# Mutating a minibinder against a Bordetella DUF3606 domain-containing protein

Target: MPEQVTLREPADRTRIDLEKPREFSYWCAALNVVPDQLRAAVAAVGPNADDVRRYLGLEELNDGHD

Starting binder: SPEAMRNIAIENAAGAIEVMVRNEGLDFEKVIRELLEMFSKEIMRSAFELYLSRLKAAGDEKNFRRAMEAFRLFKRIVEEREAAQ

The two are predicted to dock like this:
């Protein structure tokens, strides 16, 4: 059975390509954002996935606590 | 909530449809078949209707016509799959 969330990751996981429909859907799901939020994030900080995660607050204190 | 999750899925599918429609170099049939691997036919139908409604409200006649073309193709693809089952 096809699974919606289990589609393969983009070939380049470091860059968010807003011009490819399947990758667009992947990133919305992976970052848990709606399209307008994804577009706004890429517009604000560029297409680098780590920068977008940081902009969206998705880093979750990887290096420890405050 | 299940309702909020459905609405999020509809929004995501509509965004992908918009990327497809705005990109004049893409094969609608190929992209629609790819999106049907990610979203149910019910979510895809709702997403098309949402996107068309937004285009009509925005007065975007060119993309409305292109989105209508894609929606007709989507319906044919769904009918084709159901007939094969």
């Amino acid at each position: 059975m096809p699974e919606q969330v289990t589609l393969r990751e983009p070939a380049d996981r470091t860059r968010i390509d807003l011009e490819k429909p399947r990758e667009f859907s992947y990133w919305c799901a992976a970052l848990n954002v709606v399209p307008d939020q994804l577009r706004a994030a890429v517009a604000a900080v560029g297409p680098n996935a780590d920068d977008v995660r940081r902009y969206l607050g998705l880093e979750e204190l990887n290096d420890g606590h405050d | 909530s299940p309702e909020a999750m459905r609405n999020i899925a509809i929004e995501n599918a509509a965004g992908a449809i918009e990327v497809m429609v705005r990109n004049e170099g893409l094969d609608f049939e190929k992209v629609i078949r790819e999106l049907l691997e990610m979203f149910s036919k019910e979510i895809m139908r709702s997403a098309f209707e949402l996107y068309l409604s937004r285009l009509k409200a925005a007065g975007d006649e060119k993309n409305f016509r292109r989105a209508m073309e894609a929606f007709r193709l989507f319906k044919r693809i769904v009918e084709e799959r159901e007939a094969a089952q």

All structures and binding effects here are predicted by computation, not measured in a laboratory.

## p.Glu18Arg

Does p.Glu18Arg tend to improve or spoil predicted binding?

Result: It tends to spoil it badly. Binder Glu18, in helix 1, forms a salt bridge with target Arg39. Arginine would put like charges together, which may explain why no reliable complex emerges. The starting design remains the baseline, which changes only when a mutant beats it.

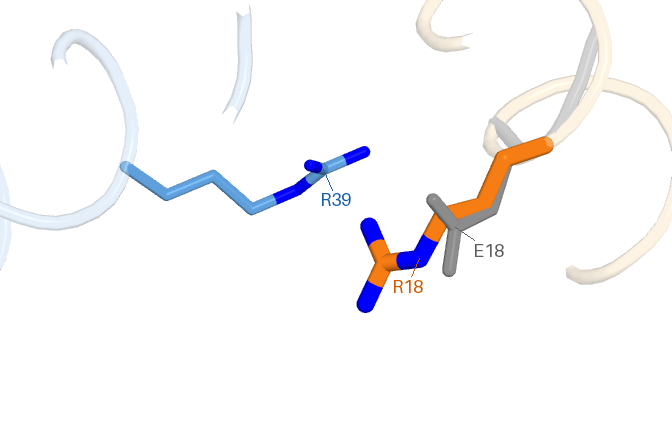
p.Glu18Arg overlaid on the baseline pose near target Arg39, with the old side chain gray, the new one orange and the target blue. In every panel, a dashed line is a polar contact in that particular model; only those that persist from model to model count as bonds in the text.

## p.Ser40Asn

Is p.Ser40Asn expected to enhance or reduce affinity?

Result: Expected to do neither, so the baseline stands. Neither side chain makes steady target contact from this loop. Binder Glu11 loses its packing on target Val34, at no apparent cost.

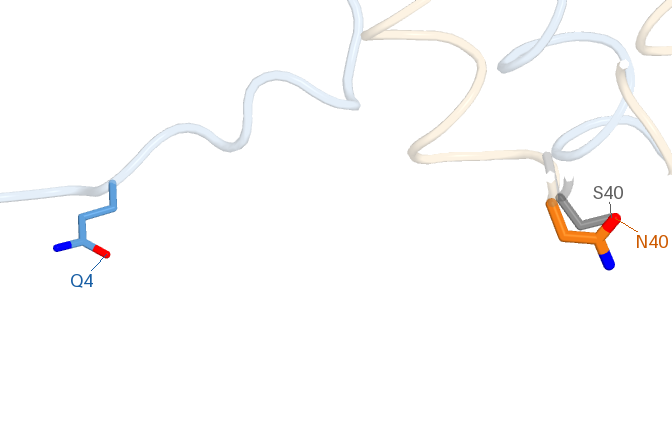
p.Ser40Asn with target Gln4.

## p.Glu37Lys

Verdict on p.Glu37Lys?

Result: Predicted to be detrimental. Binder Glu37, in helix 2, lies against target Leu7, and the mutant's placement is uncertain. Reversing the charge near target Arg8 may be the problem.

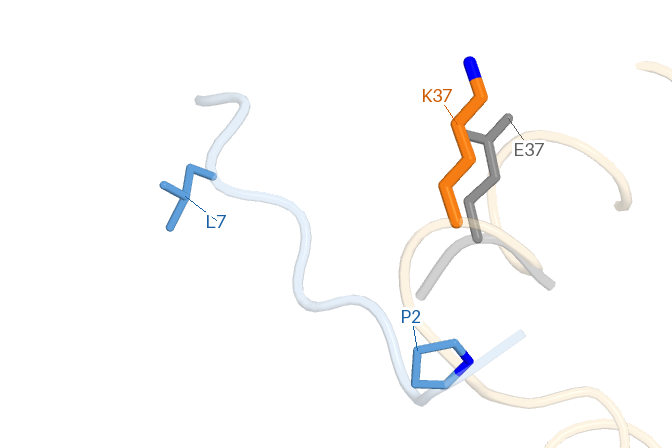
p.Glu37Lys with target Pro2 and Leu7.

## p.Gly15Trp

What's p.Gly15Trp likely to do to binding?

Result: Likely diminish it sharply. Binder Gly15, in helix 1, just grazes target Phe24, Pro35 and Arg39. The mutant finds no convincing fit, probably because there is no room for a bulky ring.

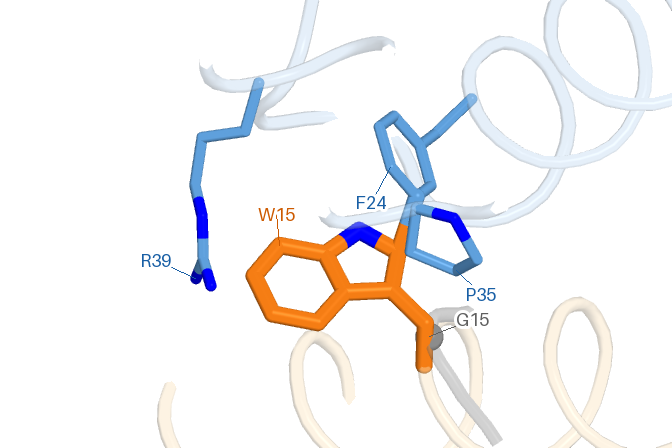
p.Gly15Trp with target Phe24, Pro35 and Arg39.

## p.Glu11Ala/Ala16Ile/Leu35Lys/Met38Glu

Does p.Glu11Ala/Ala16Ile/Leu35Lys/Met38Glu make a better binder?

Result: No, a far worse one in the model. In the baseline, binder Glu11 touches target Val34, Ala16 touches target Pro21, and Met38 rests on target Leu7, Arg22 and Ser25. Charges at binder positions 35 and 38 may disrupt nonpolar packing, but no dependable pose forms and no one mutation can be blamed.

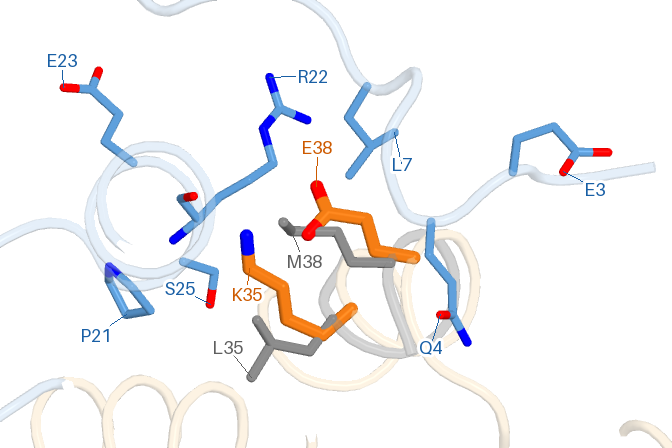
p.Leu35Lys/Met38Glu overlaid on the baseline pose near target Leu7, Pro21, Arg22 and Ser25.

## p.Gly15Lys

p.Gly15Lys: keep or toss?

Result: Toss; predicted binding worsens greatly, with no trustworthy pose. Lysine is flexible yet fails like tryptophan, suggesting that space beside target Phe24 and Pro35 is the shared limit.

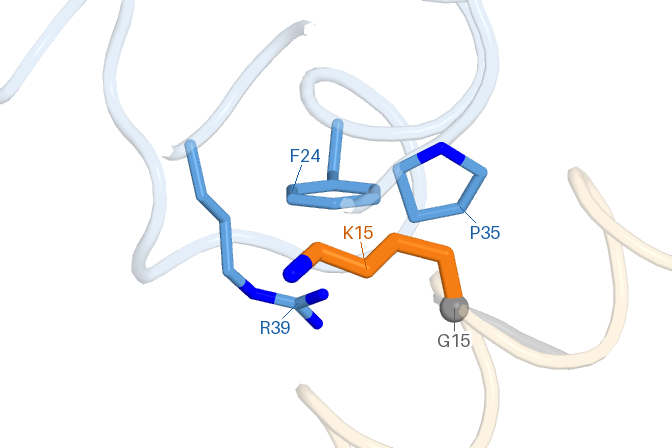
p.Gly15Lys overlaid on the baseline pose near target Phe24, Pro35 and Arg39.

## p.Val31Asp/Phe39Tyr/Lys62Glu/Lys75Phe

Does p.Val31Asp/Phe39Tyr/Lys62Glu/Lys75Phe tend to help or harm modelled binding?

Result: It tends to help, and all four mutations enter the baseline. Binder Tyr39 keeps phenylalanine's packing on target Ser25, adds a hydrogen bond to it and reaches target Val5. Binder Asp31 touches target Pro21 as valine did, while positions 62 and 75, in helix 4, have no lasting target contact.

Binder Glu34 and Leu35 now pack on target Arg22 and Pro21, respectively. Binder Asn23 loses its hydrogen bond to the target Glu19 backbone, and binder Leu26 leaves Pro21. Tyrosine's hydroxyl is a plausible contributor, but its effect is not isolated.

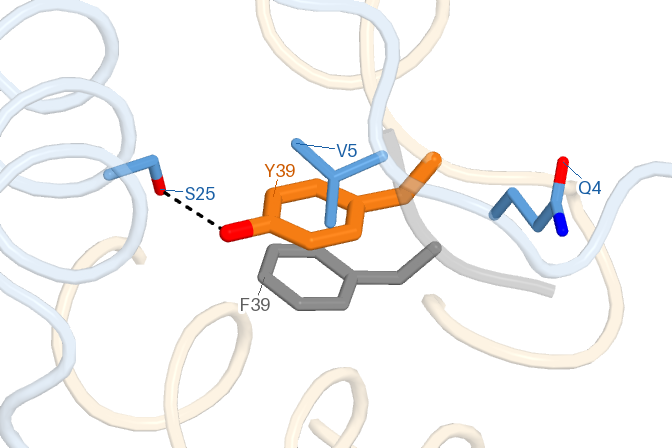
p.Phe39Tyr with target Gln4, Val5 and Ser25.

## p.Ala16Ser/Glu18Asp/Leu35Thr/Glu37Met

Is p.Ala16Ser/Glu18Asp/Leu35Thr/Glu37Met expected to raise or lower affinity?

Result: Expected to lower it greatly, with no reliable complex. Binder Ala16 and Leu35 both touch target Pro21 in the baseline. Aspartate may be too short to reach target Arg39, and methionine cannot keep the salt bridge that binder Glu37 now makes with target Arg8. These effects cannot be separated.

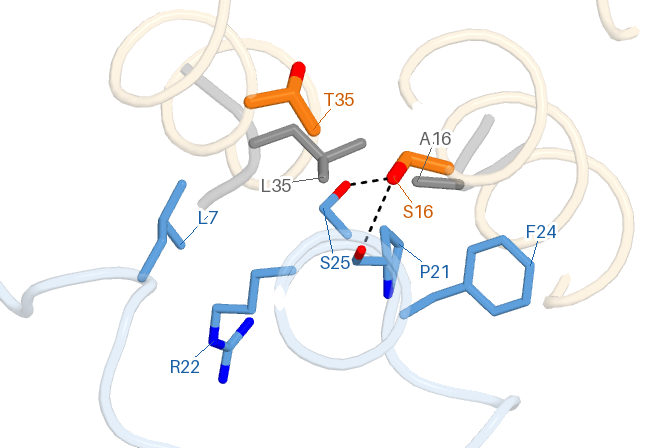
p.Ala16Ser/Leu35Thr with target Pro21, Arg22, Phe24 and Ser25.

## p.Met20Thr

Verdict on p.Met20Thr?

Result: Strongly detrimental, by prediction. Binder Met20, in helix 1, rests on target Pro21. Threonine is shorter, more polar and less suited to a helix, any of which could explain the mutant's uncertain placement.

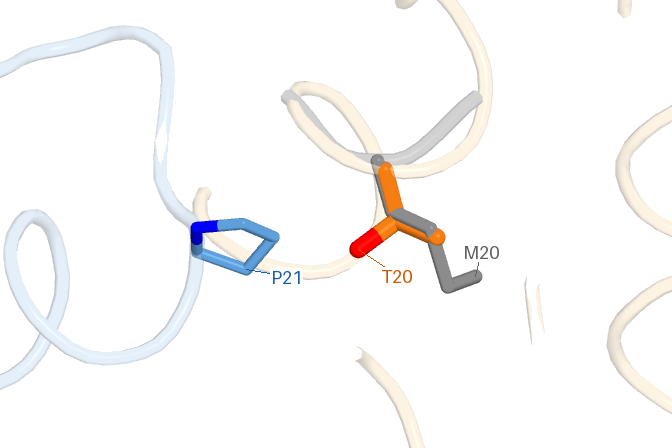
p.Met20Thr with target Pro21.

## p.Leu35Phe

What's p.Leu35Phe likely to do to binding?

Result: Likely diminish it. Phenylalanine still meets target Pro21 from helix 2, but binder Ala16 loses that contact and binder Glu37 loses its bridge to target Arg8. The larger ring may displace its neighbors.

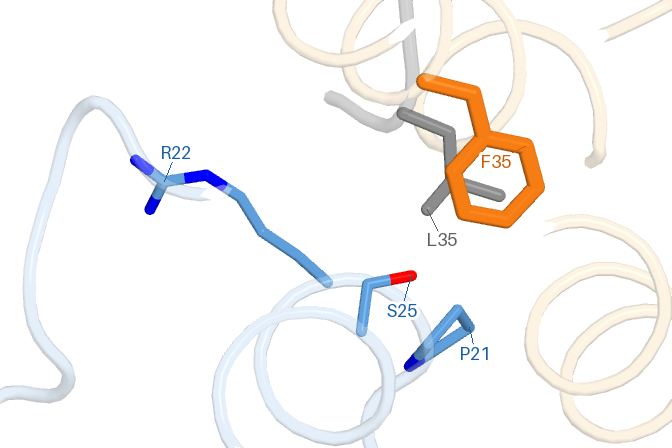
p.Leu35Phe with target Pro21, Arg22 and Ser25.

## p.Met5Leu/Glu18His/Glu34Gln/Met38Leu

Does p.Met5Leu/Glu18His/Glu34Gln/Met38Leu make a better binder?

Result: No, it is predicted to be much worse and finds no convincing fit. Binder Met5 has no steady target contact, but the other mutations remove acids facing target Arg39 and Arg22 and reshape binder Met38. In the baseline, that methionine packs on target Val5, Arg22 and Ser25 and makes a backbone hydrogen bond with target Thr6. Any of these changes could contribute.

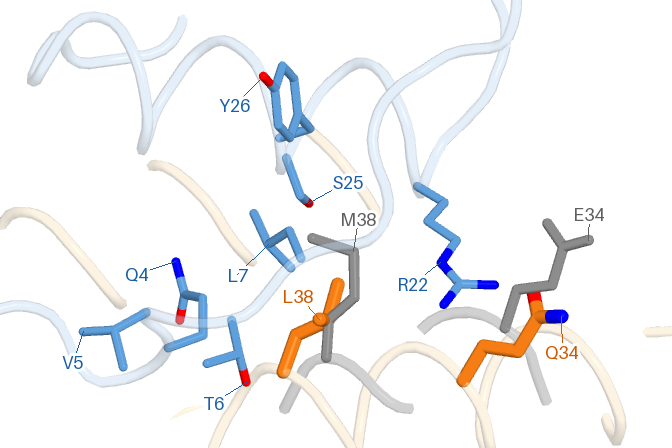
p.Glu34Gln/Met38Leu with target Val5, Thr6, Arg22 and Ser25.

## p.Asn23Leu

p.Asn23Leu: keep or toss?

Result: Toss; modelled binding worsens. Binder Asn23, in a loop, only brushes target Leu18 and Glu19. Leucine packs on Glu19, but binder Tyr39 loses target Val5. A nonpolar side chain may be a poor match for this charged loop.

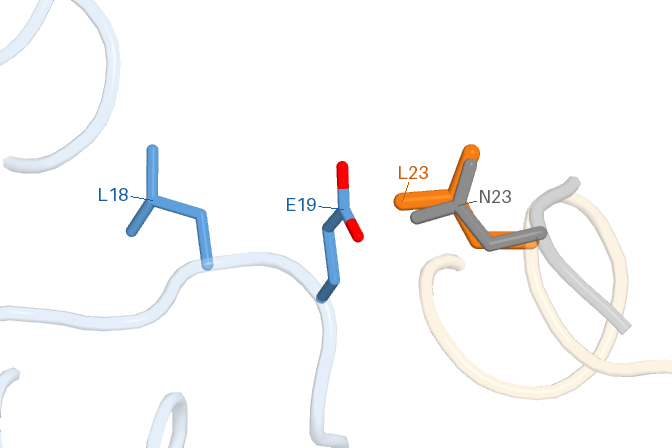
p.Asn23Leu with target Leu18 and Glu19.

## p.Val19Ile

Does p.Val19Ile tend to improve or spoil predicted binding?

Result: It tends to spoil it. Both side chains reach from helix 1 to target Glu19, Lys20, Pro21 and Phe24, though binder Tyr39 again loses target Val5. The contacts do not clearly explain the decline; the extra carbon may crowd a snug site.

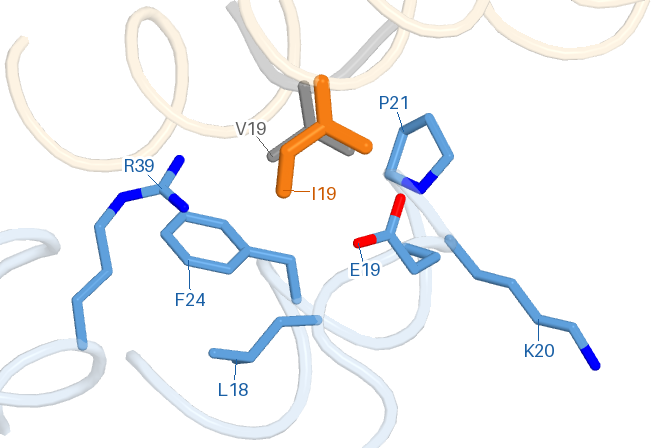
p.Val19Ile with target Glu19, Lys20, Pro21 and Phe24.

## p.Arg6Phe/Gly15Glu/Ala16Val/Ser40Thr

Is p.Arg6Phe/Gly15Glu/Ala16Val/Ser40Thr expected to enhance or reduce affinity?

Result: Expected to reduce it sharply, leaving no dependable pose. In the baseline, binder Arg6 touches target Glu3, and binder Ser40 grazes target Pro2 and Glu3. Enlarging binder Gly15 and Ala16 may crowd target Phe24 and Pro21, though the cause is not isolated.

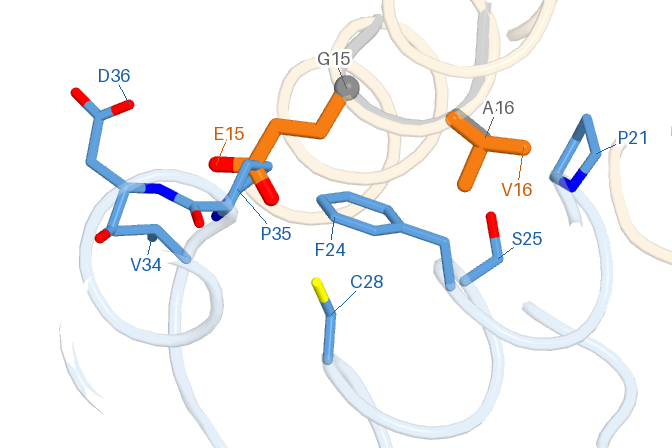
p.Gly15Glu/Ala16Val overlaid on the baseline pose near target Pro21, Phe24, Ser25 and Pro35.

## p.Ala16Val

Verdict on p.Ala16Val alone?

Result: Predicted to be highly detrimental, with no trustworthy complex. Binder Ala16 presses its methyl group against target Pro21, and branched valine probably cannot fit there. This mutation could by itself account for the previous mutant's decline.

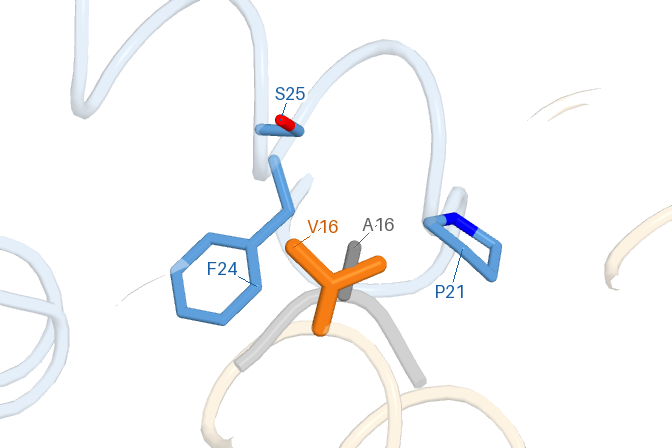
p.Ala16Val with target Pro21, Phe24 and Ser25.

## p.Ala16Ser

What's p.Ala16Ser likely to do to binding?

Result: Likely enhance it, and this mutant becomes the baseline. Serine keeps the packing on target Pro21 and adds hydrogen bonds to the backbone of target Pro21 and Ser25 and to the Ser25 side chain. Binder Asn23 regains its bond to target Glu19, while binder Tyr39 loses target Val5.

A small hydroxyl seems to suit a space too tight for valine. The earlier mutant containing Ser16 probably suffered from its other mutations.

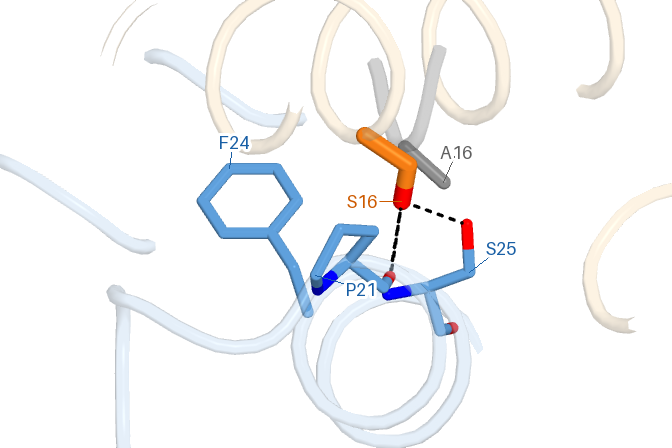
p.Ala16Ser with target Pro21, Phe24 and Ser25.

## p.Glu11Asp/Glu18Gln/Leu35Gln/Tyr39Ile

Does p.Glu11Asp/Glu18Gln/Leu35Gln/Tyr39Ile make a better binder?

Result: No, the prediction is far worse and the pose unresolved. The mutations shorten a side chain touching target Pro35, neutralize target Arg39's partner, put a polar group by target Pro21 and remove a hydroxyl facing target Ser25. Their individual costs are unknown.

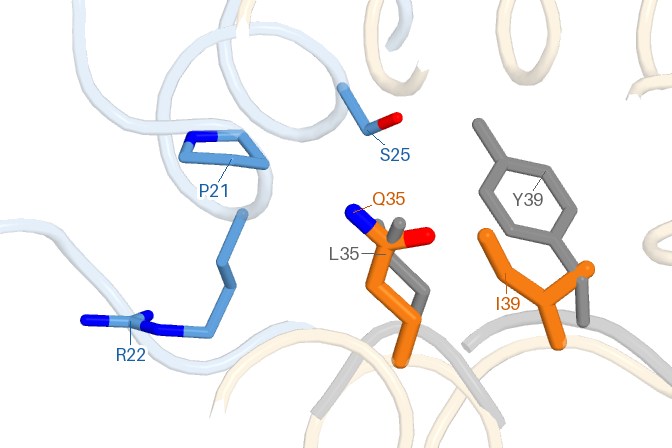
p.Leu35Gln/Tyr39Ile overlaid on the baseline pose near target Pro21, Arg22 and Ser25.

## p.Asp31Glu

p.Asp31Glu: keep or toss?

Result: Keep; predicted binding improves. Both acids touch target Pro21 from helix 2, and binder Leu26 now returns to that proline. Glutamate's longer chain and greater helix preference may help the region settle.

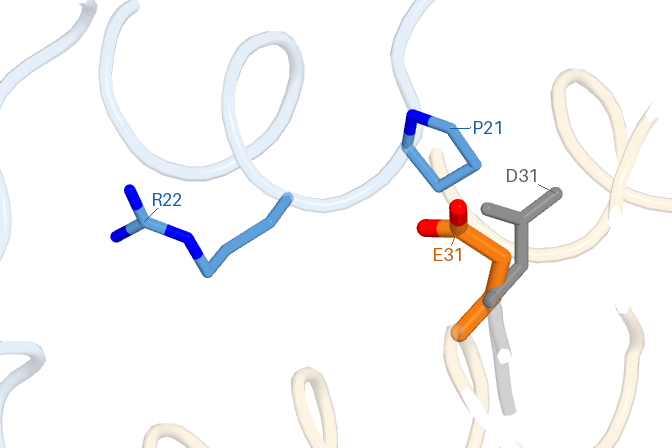
p.Asp31Glu with target Pro21 and Arg22.

## The final design

The best design carries p.Ala16Ser/Val31Glu/Phe39Tyr/Lys62Glu/Lys75Phe. It is predicted to bind far better than the start, with a confidently modelled interface.

Final binder: SPEAMRNIAIENAAGSIEVMVRNEGLDFEKEIRELLEMYSKEIMRSAFELYLSRLKAAGDEENFRRAMEAFRLFFRIVEEREAAQ

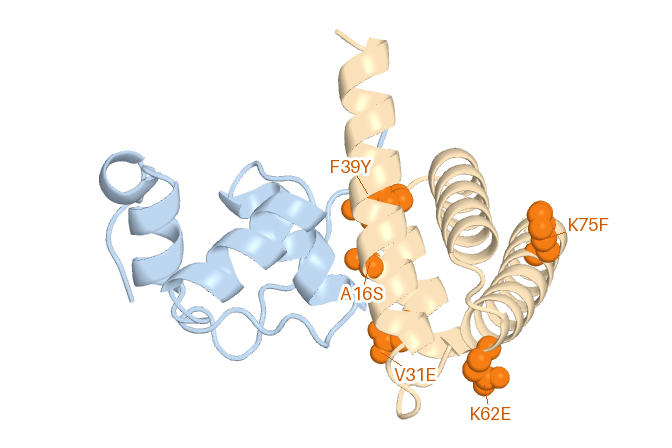
The final complex, with the target pale blue, the binder pale orange and the side chains that differ from the start as orange spheres.

## What this target wants

The predictions favor close packing around target Pro21, supplied by binder Ser16, Val19, Met20, Leu26, Glu31 and Leu35. Position 16 does best with a small hydroxyl, 19 and 35 with their original aliphatic side chains, and 20 with long, nonpolar methionine. Glycine at 15 appears to leave essential room.

Polar partners surround this patch. Binder Asn12, Ser16 and Tyr39 hydrogen-bond to target Ser25, binder Met38 packs against it, and binder Asn23 bonds to the target Glu19 backbone. Glutamates answer the target's arginines: binder Glu18 pairs with Arg39, and binder Glu34 with Arg8 and Arg22.

The predictions disfavor added bulk at binder positions 15, 19 and 35, branching at 16, threonine at 20, leucine at 23 and charge reversal at 18 or 37. Every mutant lacking Glu18 fares far worse, although only arginine is tested there alone.